# Mutating a two-helix minibinder against a phage head-tail adaptor

The target is a phage head-tail adaptor from Paracoccaceae; the sequence used may be one domain of it.

Target sequence: MIKADFYKPTITKGDYQEDILSWAHQFSSGVKTKTVTFKDILAAQQSVSDVSLLVYCRKNPNTMAIESNWQVELAGDRYEVNGIDANPSNRAEIILYCERVTP

Starting minibinder, 84 residues: SEEEEEEEEEESEEREALRIELISLKKLFREKKRENRLRIRREIKEHGPEGASELIRRYNRIFREEVGKILRQMLKVLDKLEQQ

In silico complex, binder last:
Amino acid sequence: MIKADFYKPTITKGDYQEDILSWAHQFSSGVKTKTVTFKDILAAQQSVSDVSLLVYCRKNPNTMAIESNWQVELAGDRYEVNGIDANPSNRAEIILYCERVTP
Amino acid sequence: SEEEEEEEEEESEEREALRIELISLKKLFREKKRENRLRIRREIKEHGPEGASELIRRYNRIFREEVGKILRQMLKVLDKLEQQ
């Protein structure tokens, strides 16, 4: 289990009434992760910033609120939540498919 | 032996086909996410963020269901790759 921090995208108004995207921390949770690995060297070089991760979370009111386009921070890296499987074979968990965000 | 060589070739071909399927599923994830972002942006432009809110919720629900199916298929492919 590693600590993960979850962030929801929020739109606020700037000083000139423009829309500003910011990331609001929602909760922390312990998670398990599994790296999705491609063994094609050319694909890996073309996707250096495209590290994919499966994140396994326990079901609770906090994790059930996660949506695609949220971000999760774990182990010093930031990931975008792309896919959510709320009904995996282990019904006590949800599975997130995440891709690393380039700094 | 010739039989062992044929089995190794079949396993290698199956493993390569699984990797190709995994890459295709990843591309499909990205395509579906892009499509959802574009249709939401279009509705916000036409109706404003509050005017489009119900359609945005509907589109996000449809998107979540679609990518959930893709993710479940991806998990099956990953399980097969780990067993080889």
């Amino acid at each position: 289990m590693i600590k993960a921090d979850f962030y929801k995208p929020t739109i606020t108004k700037g000083d000139y009434q423009e829309d500003i995207l910011s990331w609001a921390h929602q909760f922390s949770s312990g998670v398990k992760t599994k790296t999705v690995t491609f063994k094609d060297i050319l694909a890996a070089q073309q996707s250096v910033s495209d590290v994919s991760l499966l994140v396994y979370c326990r079901k609770n009111p906090n994790t059930m609120a996660i949506e695609s386009n949220w971000q999760v921070e774990l182990a010093g890296d930031r990931y975008e939540v792309n896919g959510i499987d709320a009904n995996p074979s282990n019904r006590a968990e949800i599975i997130l498919y995440c891709e690393r965000v380039t700094p | 032996s010739e039989e062992e060589e044929e089995e190794e070739e079949e396993e290698s071909e199956e493993r390569e086909a699984l990797r190709i399927e995994l890459i295709s599923l990843k591309k499909l994830f990205r395509e579906k996410k892009r499509e959802n972002r574009l249709r939401i942006r279009r509705e916000i432009k036409e109706h404003g963020p509050e005017g489009a809110s119900e359609l945005i919720r509907r589109y996000n629900r449809i998107f979540r269901e679609e990518v959930g199916k893709i993710l479940r298929q991806m998990l099956k492919v990953l399980d097969k790759l780990e067993q080889q």

Every structure and binding verdict below is a computed prediction; nothing was measured.

In the starting model, two binder helices lie on the target. On helix 1, binder L22, I23 and K26 cover target F38, with K26 also pairing with target D50. F29 rests on target G83 and Y97, R30 pairs with target D50 and E99, and K33 and R37 both reach target E80. On helix 2, F63 and R64 sit by target S68 and E67, V67 touches target G83, and L71, R72, M74 and L75 cover a patch including target I84, D85, I95 and Y97. L78 and E82 finish the helix near target V36 and K34. Each mutant below is compared with the current lead, which at first is this design.

## K33Y with E82D

On the matter of K33Y plus E82D, binding was predicted to suffer. K33 had paired with target E80 and hydrogen-bonded to target N82, while E82 had paired with target K34. The mutant's pose was too uncertain to show what replaced those contacts. One likely factor is that tyrosine has no positive charge to offer E80, but this double mutant can't separate the two changes.

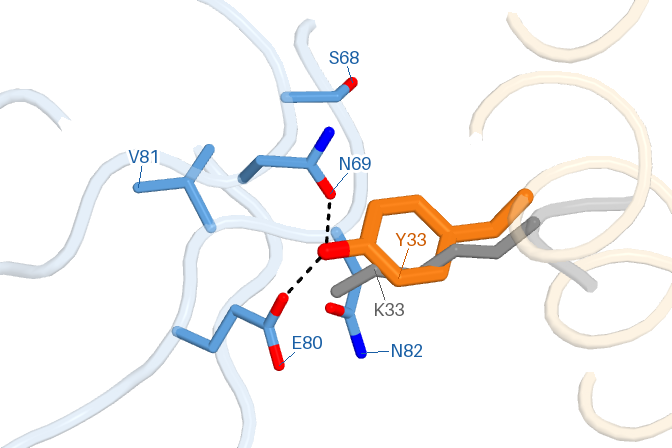
K33Y on the binder, with target residues S68, N69, E80, V81 and N82; old side chain gray, new one orange, target blue. Each close-up shows one of several predicted models, with close polar atoms joined by dashes; the text goes by what most predictions agree on, which may be fewer bonds.

## V67F with E82P

Our calculations indicated that V67F plus E82P disfavored complex formation with the target. V67 had sat against target G83, and E82 had paired with target K34. No new contacts could be read with confidence. Proline can't carry the acidic charge that faced K34, and phenylalanine is much bulkier than valine; either could have contributed.

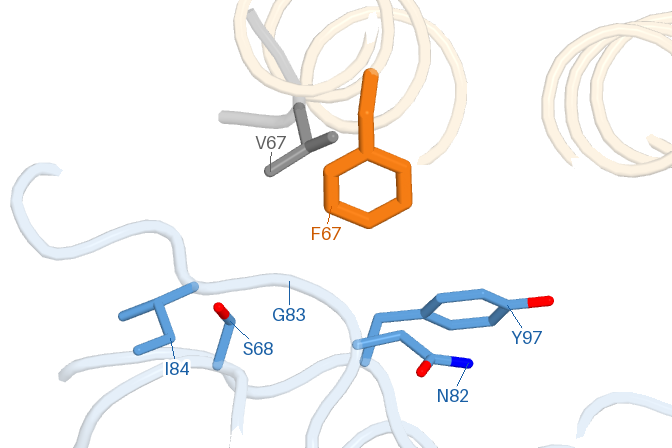
V67F on the binder, with target residues S68, N82, G83, I84 and Y97.

## R72L

With R72L in place, the target was predicted to be engaged worse than by the current lead. R72, on helix 2, had lain against target D85 and formed a salt bridge with it. The model gave no dependable position for L72. Leucine is uncharged, so losing the partner for D85 is the probable reason, and here only one residue had changed.

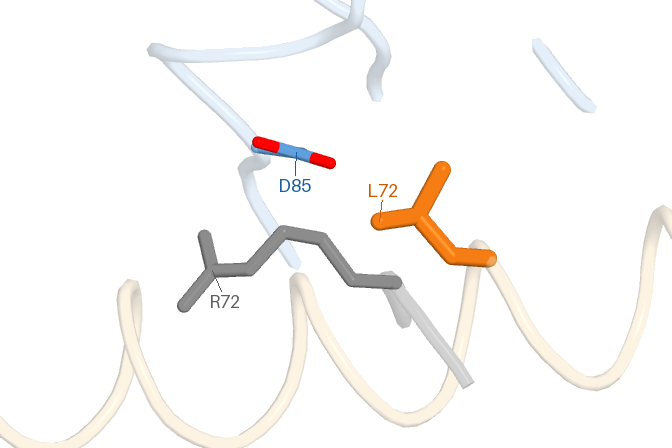
R72L on the binder, with target residue D85.

## K33E with L71I

On the matter of K33E plus L71I, the prediction was that binding suffers. K33 had paired with target E80, and L71 had covered target I84, D85 and Y97. The new contacts were left unresolved. Glutamate would put a negative charge near the negative E80, which probably hurt, though L71I changed at the same time and may share the blame.

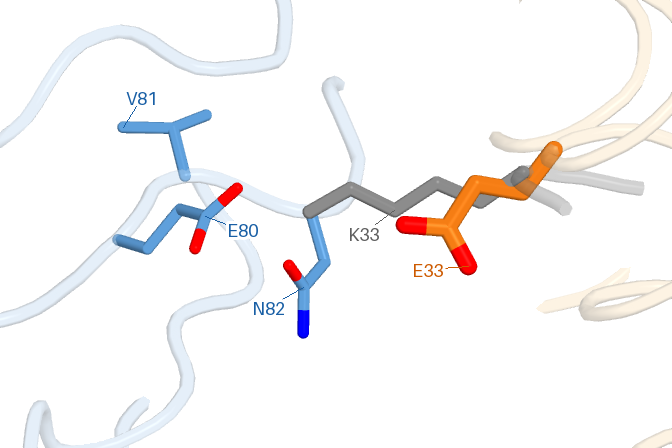
K33E on the binder, with target residues E80, V81 and N82.

## L71K

Our calculations indicated that L71K alone disfavored complex formation with the target. The leucine had been packed against target I84, D85 and Y97, in the middle of helix 2's greasy face. The lysine's own contacts couldn't be assigned reliably. A charged side chain is a poor swap for a hydrophobic one beside I84 and Y97, which likely outweighed any attraction to D85.

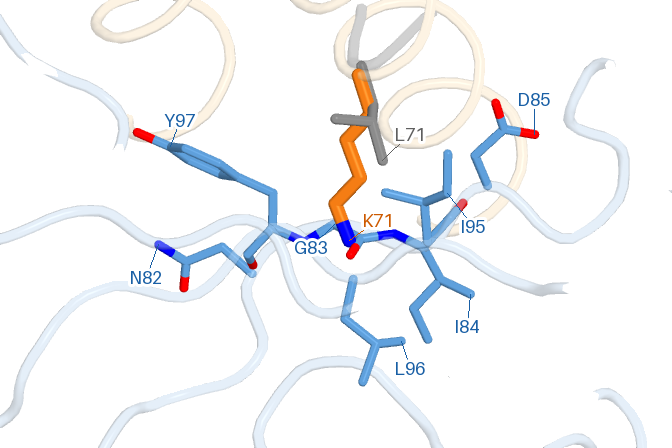
L71K laid onto the earlier design's pose, with target residues N82, G83, I84, D85, I95, L96 and Y97.

## R37Y with F63R

With R37Y and F63R in place, the target was predicted to be engaged worse than by the current lead. R37 had paired with target E80 from helix 1, and F63 had rested on target S68 from helix 2. The model was unsure where the replacements went. R37Y removes a positive charge near E80, a plausible cost, but the pair doesn't say which mutation mattered more.

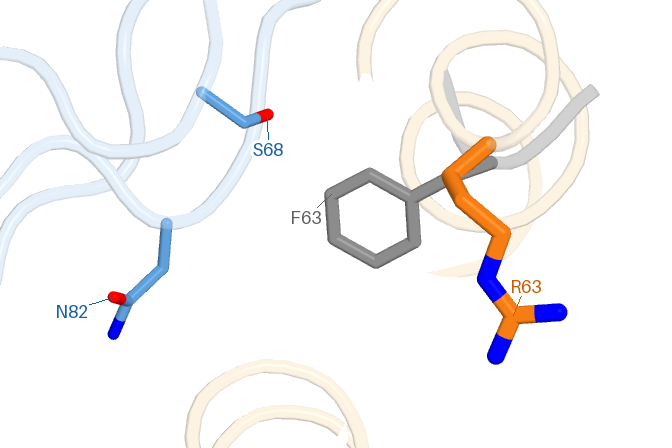
F63R on the binder, with target residues S68 and N82.

## F29Y with K33N

On the matter of F29Y plus K33N, binding was predicted to suffer. F29 had packed against target G83 and Y97; K33 had held target E80 and N82. The mutant's contacts were not clear enough to interpret. Asparagine is polar but neutral, so the salt bridge to E80 could not persist. Whether the hydroxyl added at position 29 also hurt remains open.

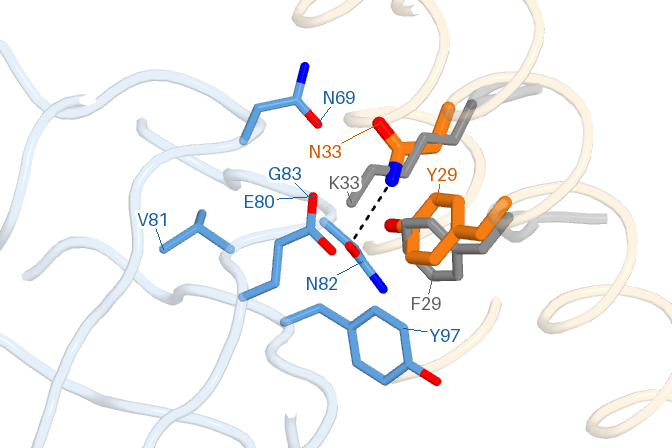
F29Y and K33N on the binder, with target residues N69, E80, V81, N82, G83 and Y97.

## F29P with F63D

Our calculations indicated that F29P plus F63D disfavored complex formation with the target. Both phenylalanines had made contact, F29 with target G83 and Y97, F63 with target S68. The replacements had no trustworthy placement. Proline is a known helix breaker, and position 29 lies within helix 1, so a disturbed helix is one likely cause. F63D may have added to it.

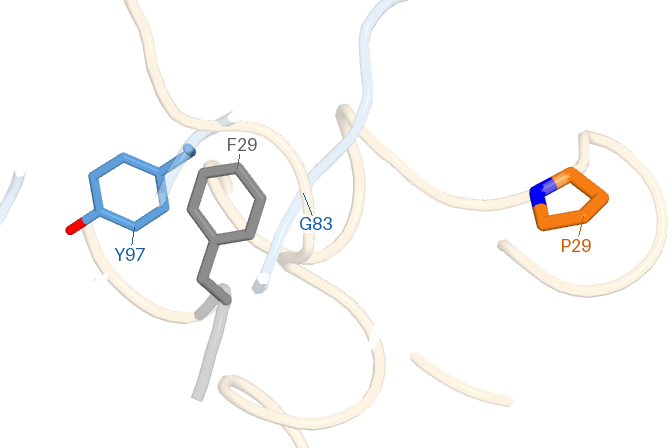
F29P laid onto the earlier design's pose, with target residues G83 and Y97.

## E82D

With E82D in place, the target was predicted to be engaged about as well as by the current lead. E82 had packed against target K34 and formed a salt bridge with it. D82 kept the salt bridge and lost the packing. Aspartate is shorter but equally acidic, which probably explains the near tie. The mutation was not carried forward.

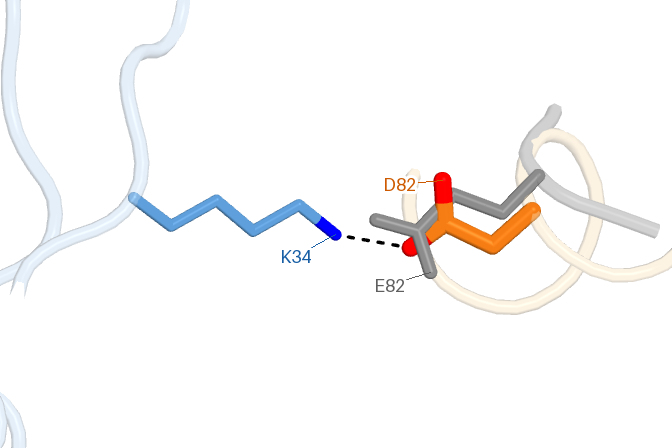
E82D on the binder, with target residue K34.

## R19Y

On the matter of R19Y, binding was predicted to improve, and this mutant became the current lead. R19, early on helix 1, had made only a faint contact with target K39. Y19 packed against both F38 and K39 of the target. An aromatic ring suits F38, and the swap also removed a positive charge next to K39. Elsewhere, binder R64 gained a hydrogen bond to the backbone of target I66.

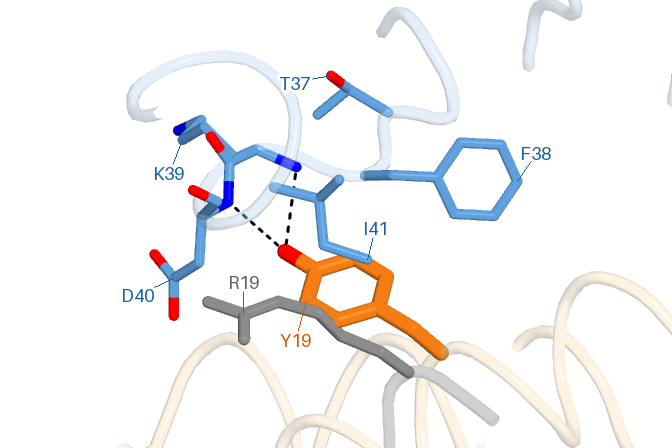
R19Y on the binder, with target residues T37, F38, K39, D40 and I41.

## L22P with K26Q

Our calculations indicated that L22P plus K26Q strongly disfavored complex formation with the target. L22 had covered target V36 and F38, while K26 had paired with target D50, hydrogen-bonded to target S52 and touched target E99. None of the new contacts could be called. Proline within a helix and a neutral glutamine facing D50 are both plausible liabilities, and the two can't be told apart here.

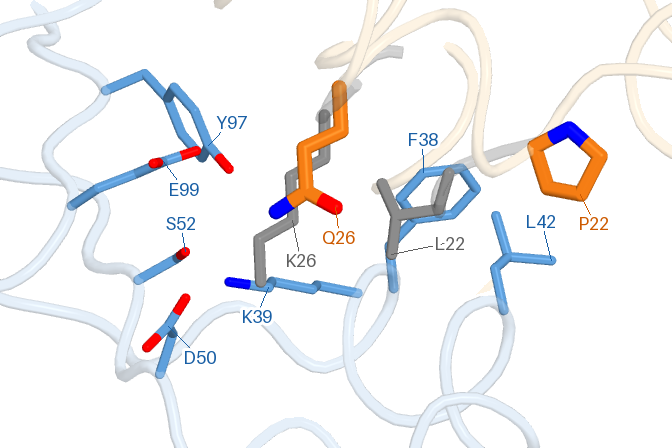
L22P and K26Q on the binder, with target residues F38, K39, L42, D50, S52, Y97 and E99.

## R42A with R64N

With R42A and R64N in place, the target was predicted to be engaged better than by the current lead, so both mutations were kept. R42 had no steady contact with the target, and neither did A42. R64 gave up its salt bridge with target E67 and its touch on I84; N64 instead hydrogen-bonded to S68, including its backbone. Binder P49 gained packing on target K13, while Y19 lost its contact with F38. A small polar side chain seems to suit S68, but R42A's share is unknown.

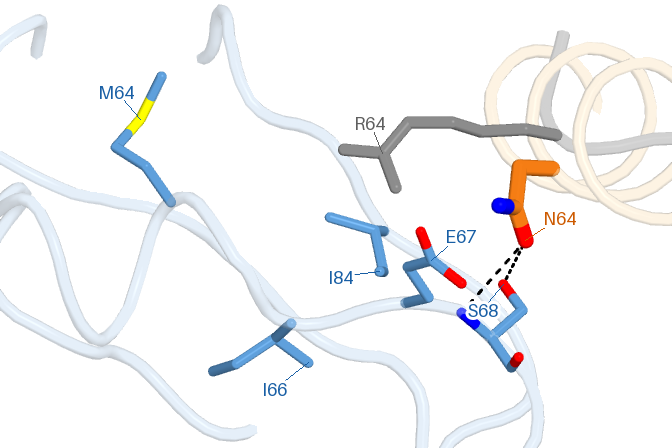
R64N on the binder, with target residues M64, I66, E67, S68 and I84.

## L71I

On the matter of L71I, this time alone, binding was predicted to suffer badly. Oddly, I71 kept every target neighbor that L71 had: I84, D85, I95 and Y97. The losses were elsewhere, with P49 leaving target K13, F63 leaving target S68, and N64 dropping one hydrogen bond to S68. L22 and L78 gained small contacts. The contacts at position 71 don't explain so large a drop.

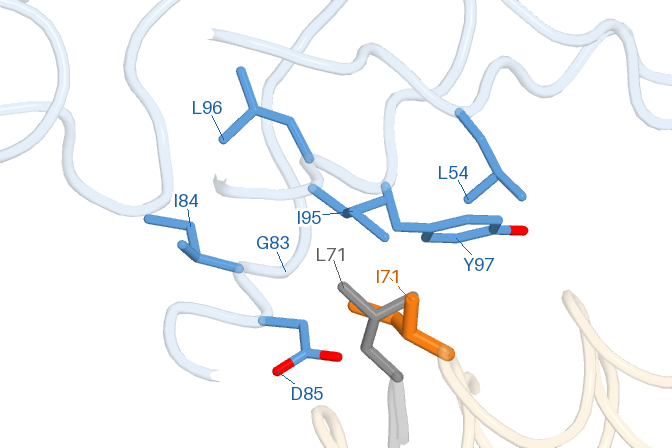
L71I on the binder, with target residues L54, G83, I84, D85, I95, L96 and Y97.

## R30E with E82R

Our calculations indicated that R30E plus E82R strongly disfavored complex formation with the target. R30 had paired with target D50 and E99, and E82 with target K34. The model offered no reliable view of the new side chains. Both mutations reverse a charge, setting like against like at each site, which is the likely reason, though not one that can be divided between them.

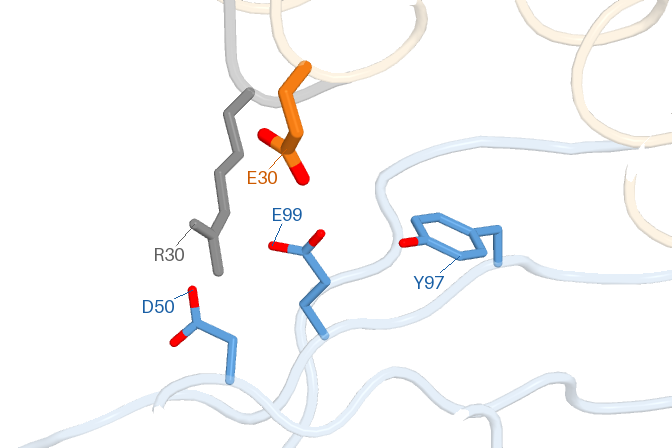
R30E on the binder, with target residues D50, Y97 and E99.

## V67T with L75K

With V67T and L75K in place, the target was predicted to be engaged far worse than by the current lead. V67 had touched target G83, and L75 had packed on target L54 and I95. Where the new residues settled was unclear. A lysine facing two hydrophobic residues is the more obvious suspect, but V67T was never tested separately.

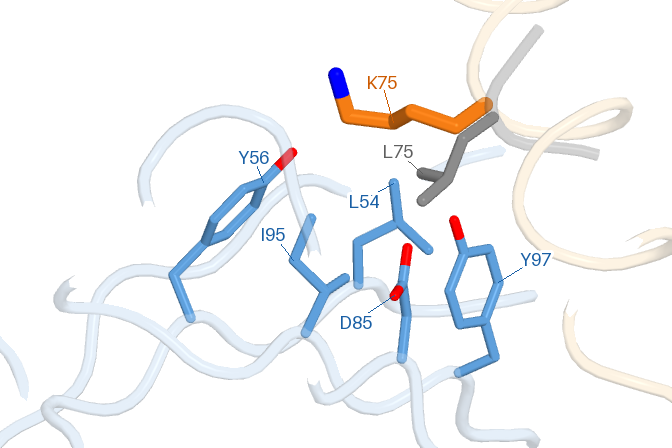
L75K on the binder, with target residues L54, Y56, D85, I95 and Y97.

## K33Y

On the matter of K33Y without a partner mutation, binding was predicted to suffer badly. K33 had packed on target E80, paired with it, and hydrogen-bonded to target N82. Y33 could not be placed with confidence. The loss of positive charge opposite E80 again looks like the simplest explanation, and this time no second mutation clouds it.

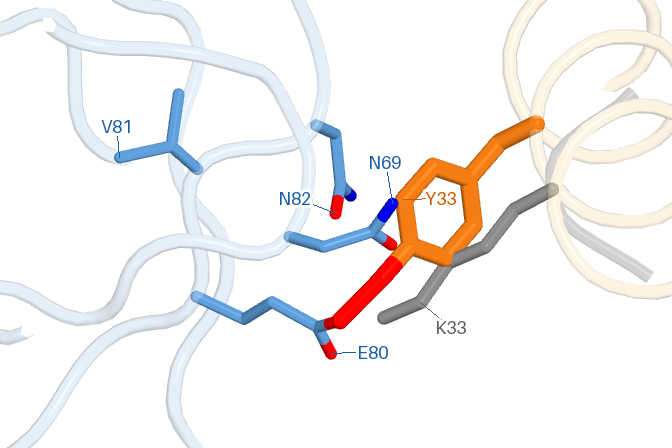
K33Y on the binder, with target residues N69, E80, V81 and N82.

## K26R with F63H

Our calculations indicated that K26R plus F63H favored complex formation with the target, and the mutant became the current lead. R26 kept the packing on target F38 and the salt bridge with target D50, though it let go of E99. H63 exchanged F63's packing on target S68 for a hydrogen bond. K33 lost its hydrogen bond to target N82. Histidine's polarity probably suits S68 better, but the gain belongs to the pair.

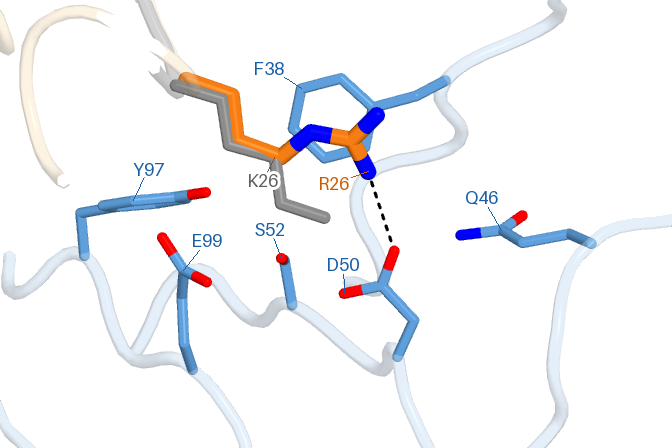
K26R on the binder, with target residues F38, Q46, D50, S52, Y97 and E99.

## K33Y with N60H

With K33Y and N60H in place, the target was predicted to be engaged far worse than by the current lead. Here Y33 could be seen: it packed on target N69, E80 and N82 and hydrogen-bonded to N69 and E80, but the salt bridge was gone. H60 packed on target S68, where N60 had only grazed N69. Meanwhile P49, N64 and V67 each lost a target contact. New hydrogen bonds apparently didn't make up for the missing charge.

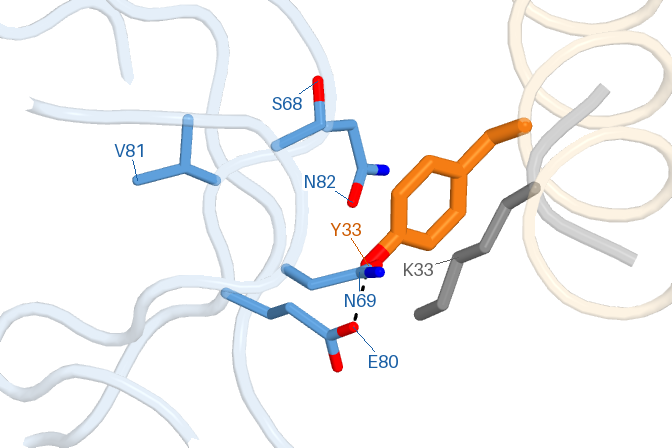
K33Y on the binder, with target residues S68, N69, E80, V81 and N82.

## F29D with E82R

On the matter of F29D plus E82R, binding was predicted to suffer badly. F29 had packed on target N82, G83 and Y97, and E82 had paired with target K34. The mutant's contacts stayed unresolved. Aspartate loses the aromatic surface that met Y97, and arginine would repel K34; both probably hurt, in unknown proportion.

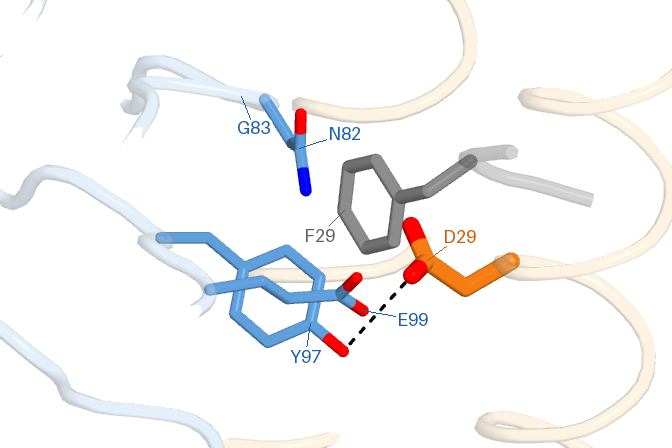
F29D on the binder, with target residues N82, G83, Y97 and E99.

## The overall best design

The best design was the mutant carrying R19Y, R42A, R64N, K26R and F63H, predicted to bind far better than the start.

Final sequence: SEEEEEEEEEESEEREALYIELISLRKLFREKKRENRLRIRAEIKEHGPEGASELIRRYNRIHNEEVGKILRQMLKVLDKLEQQ

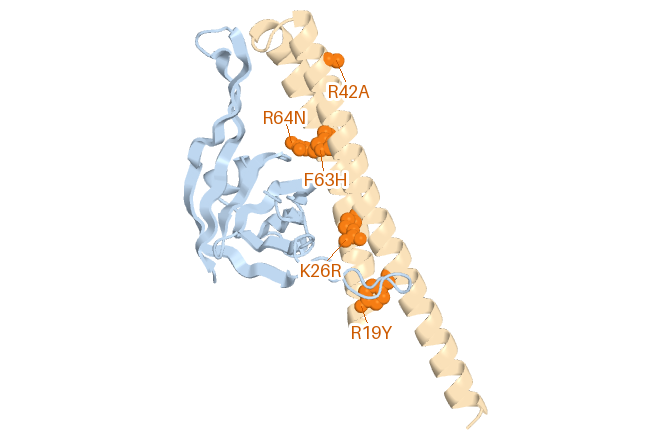
The whole final complex, target pale blue and binder pale orange, with side chains that differ from the start as orange spheres.

## What this target wants from a binder

The predictions favor matching charges around a greasy center. Keep lysine at 33 for target E80: tyrosine was predicted to be worse each time, including alone, and glutamate and asparagine did no better in company. Keep arginine at 72 for D85. Position 26 wants a positive charge for D50, with arginine predicted to serve well. R30 probably matters for D50 and E99, though it was only tested alongside another change. At 82, an acid suits K34, and glutamate and aspartate looked nearly interchangeable.

In the center, keep leucine at 71; even isoleucine was predicted to cost a lot. Phenylalanine at 29 and leucine at 75 also look worth keeping, with less certainty, since their replacements always came in pairs. At 19, an aromatic residue beside F38 and K39 is favored.

Near S68, the predictions lean toward small or polar hydrogen-bonding side chains, asparagine at 64 and histidine at 63, though both arrived with partners. Avoid prolines within the helices, reversed charges, and lysines pointed at the hydrophobic patch.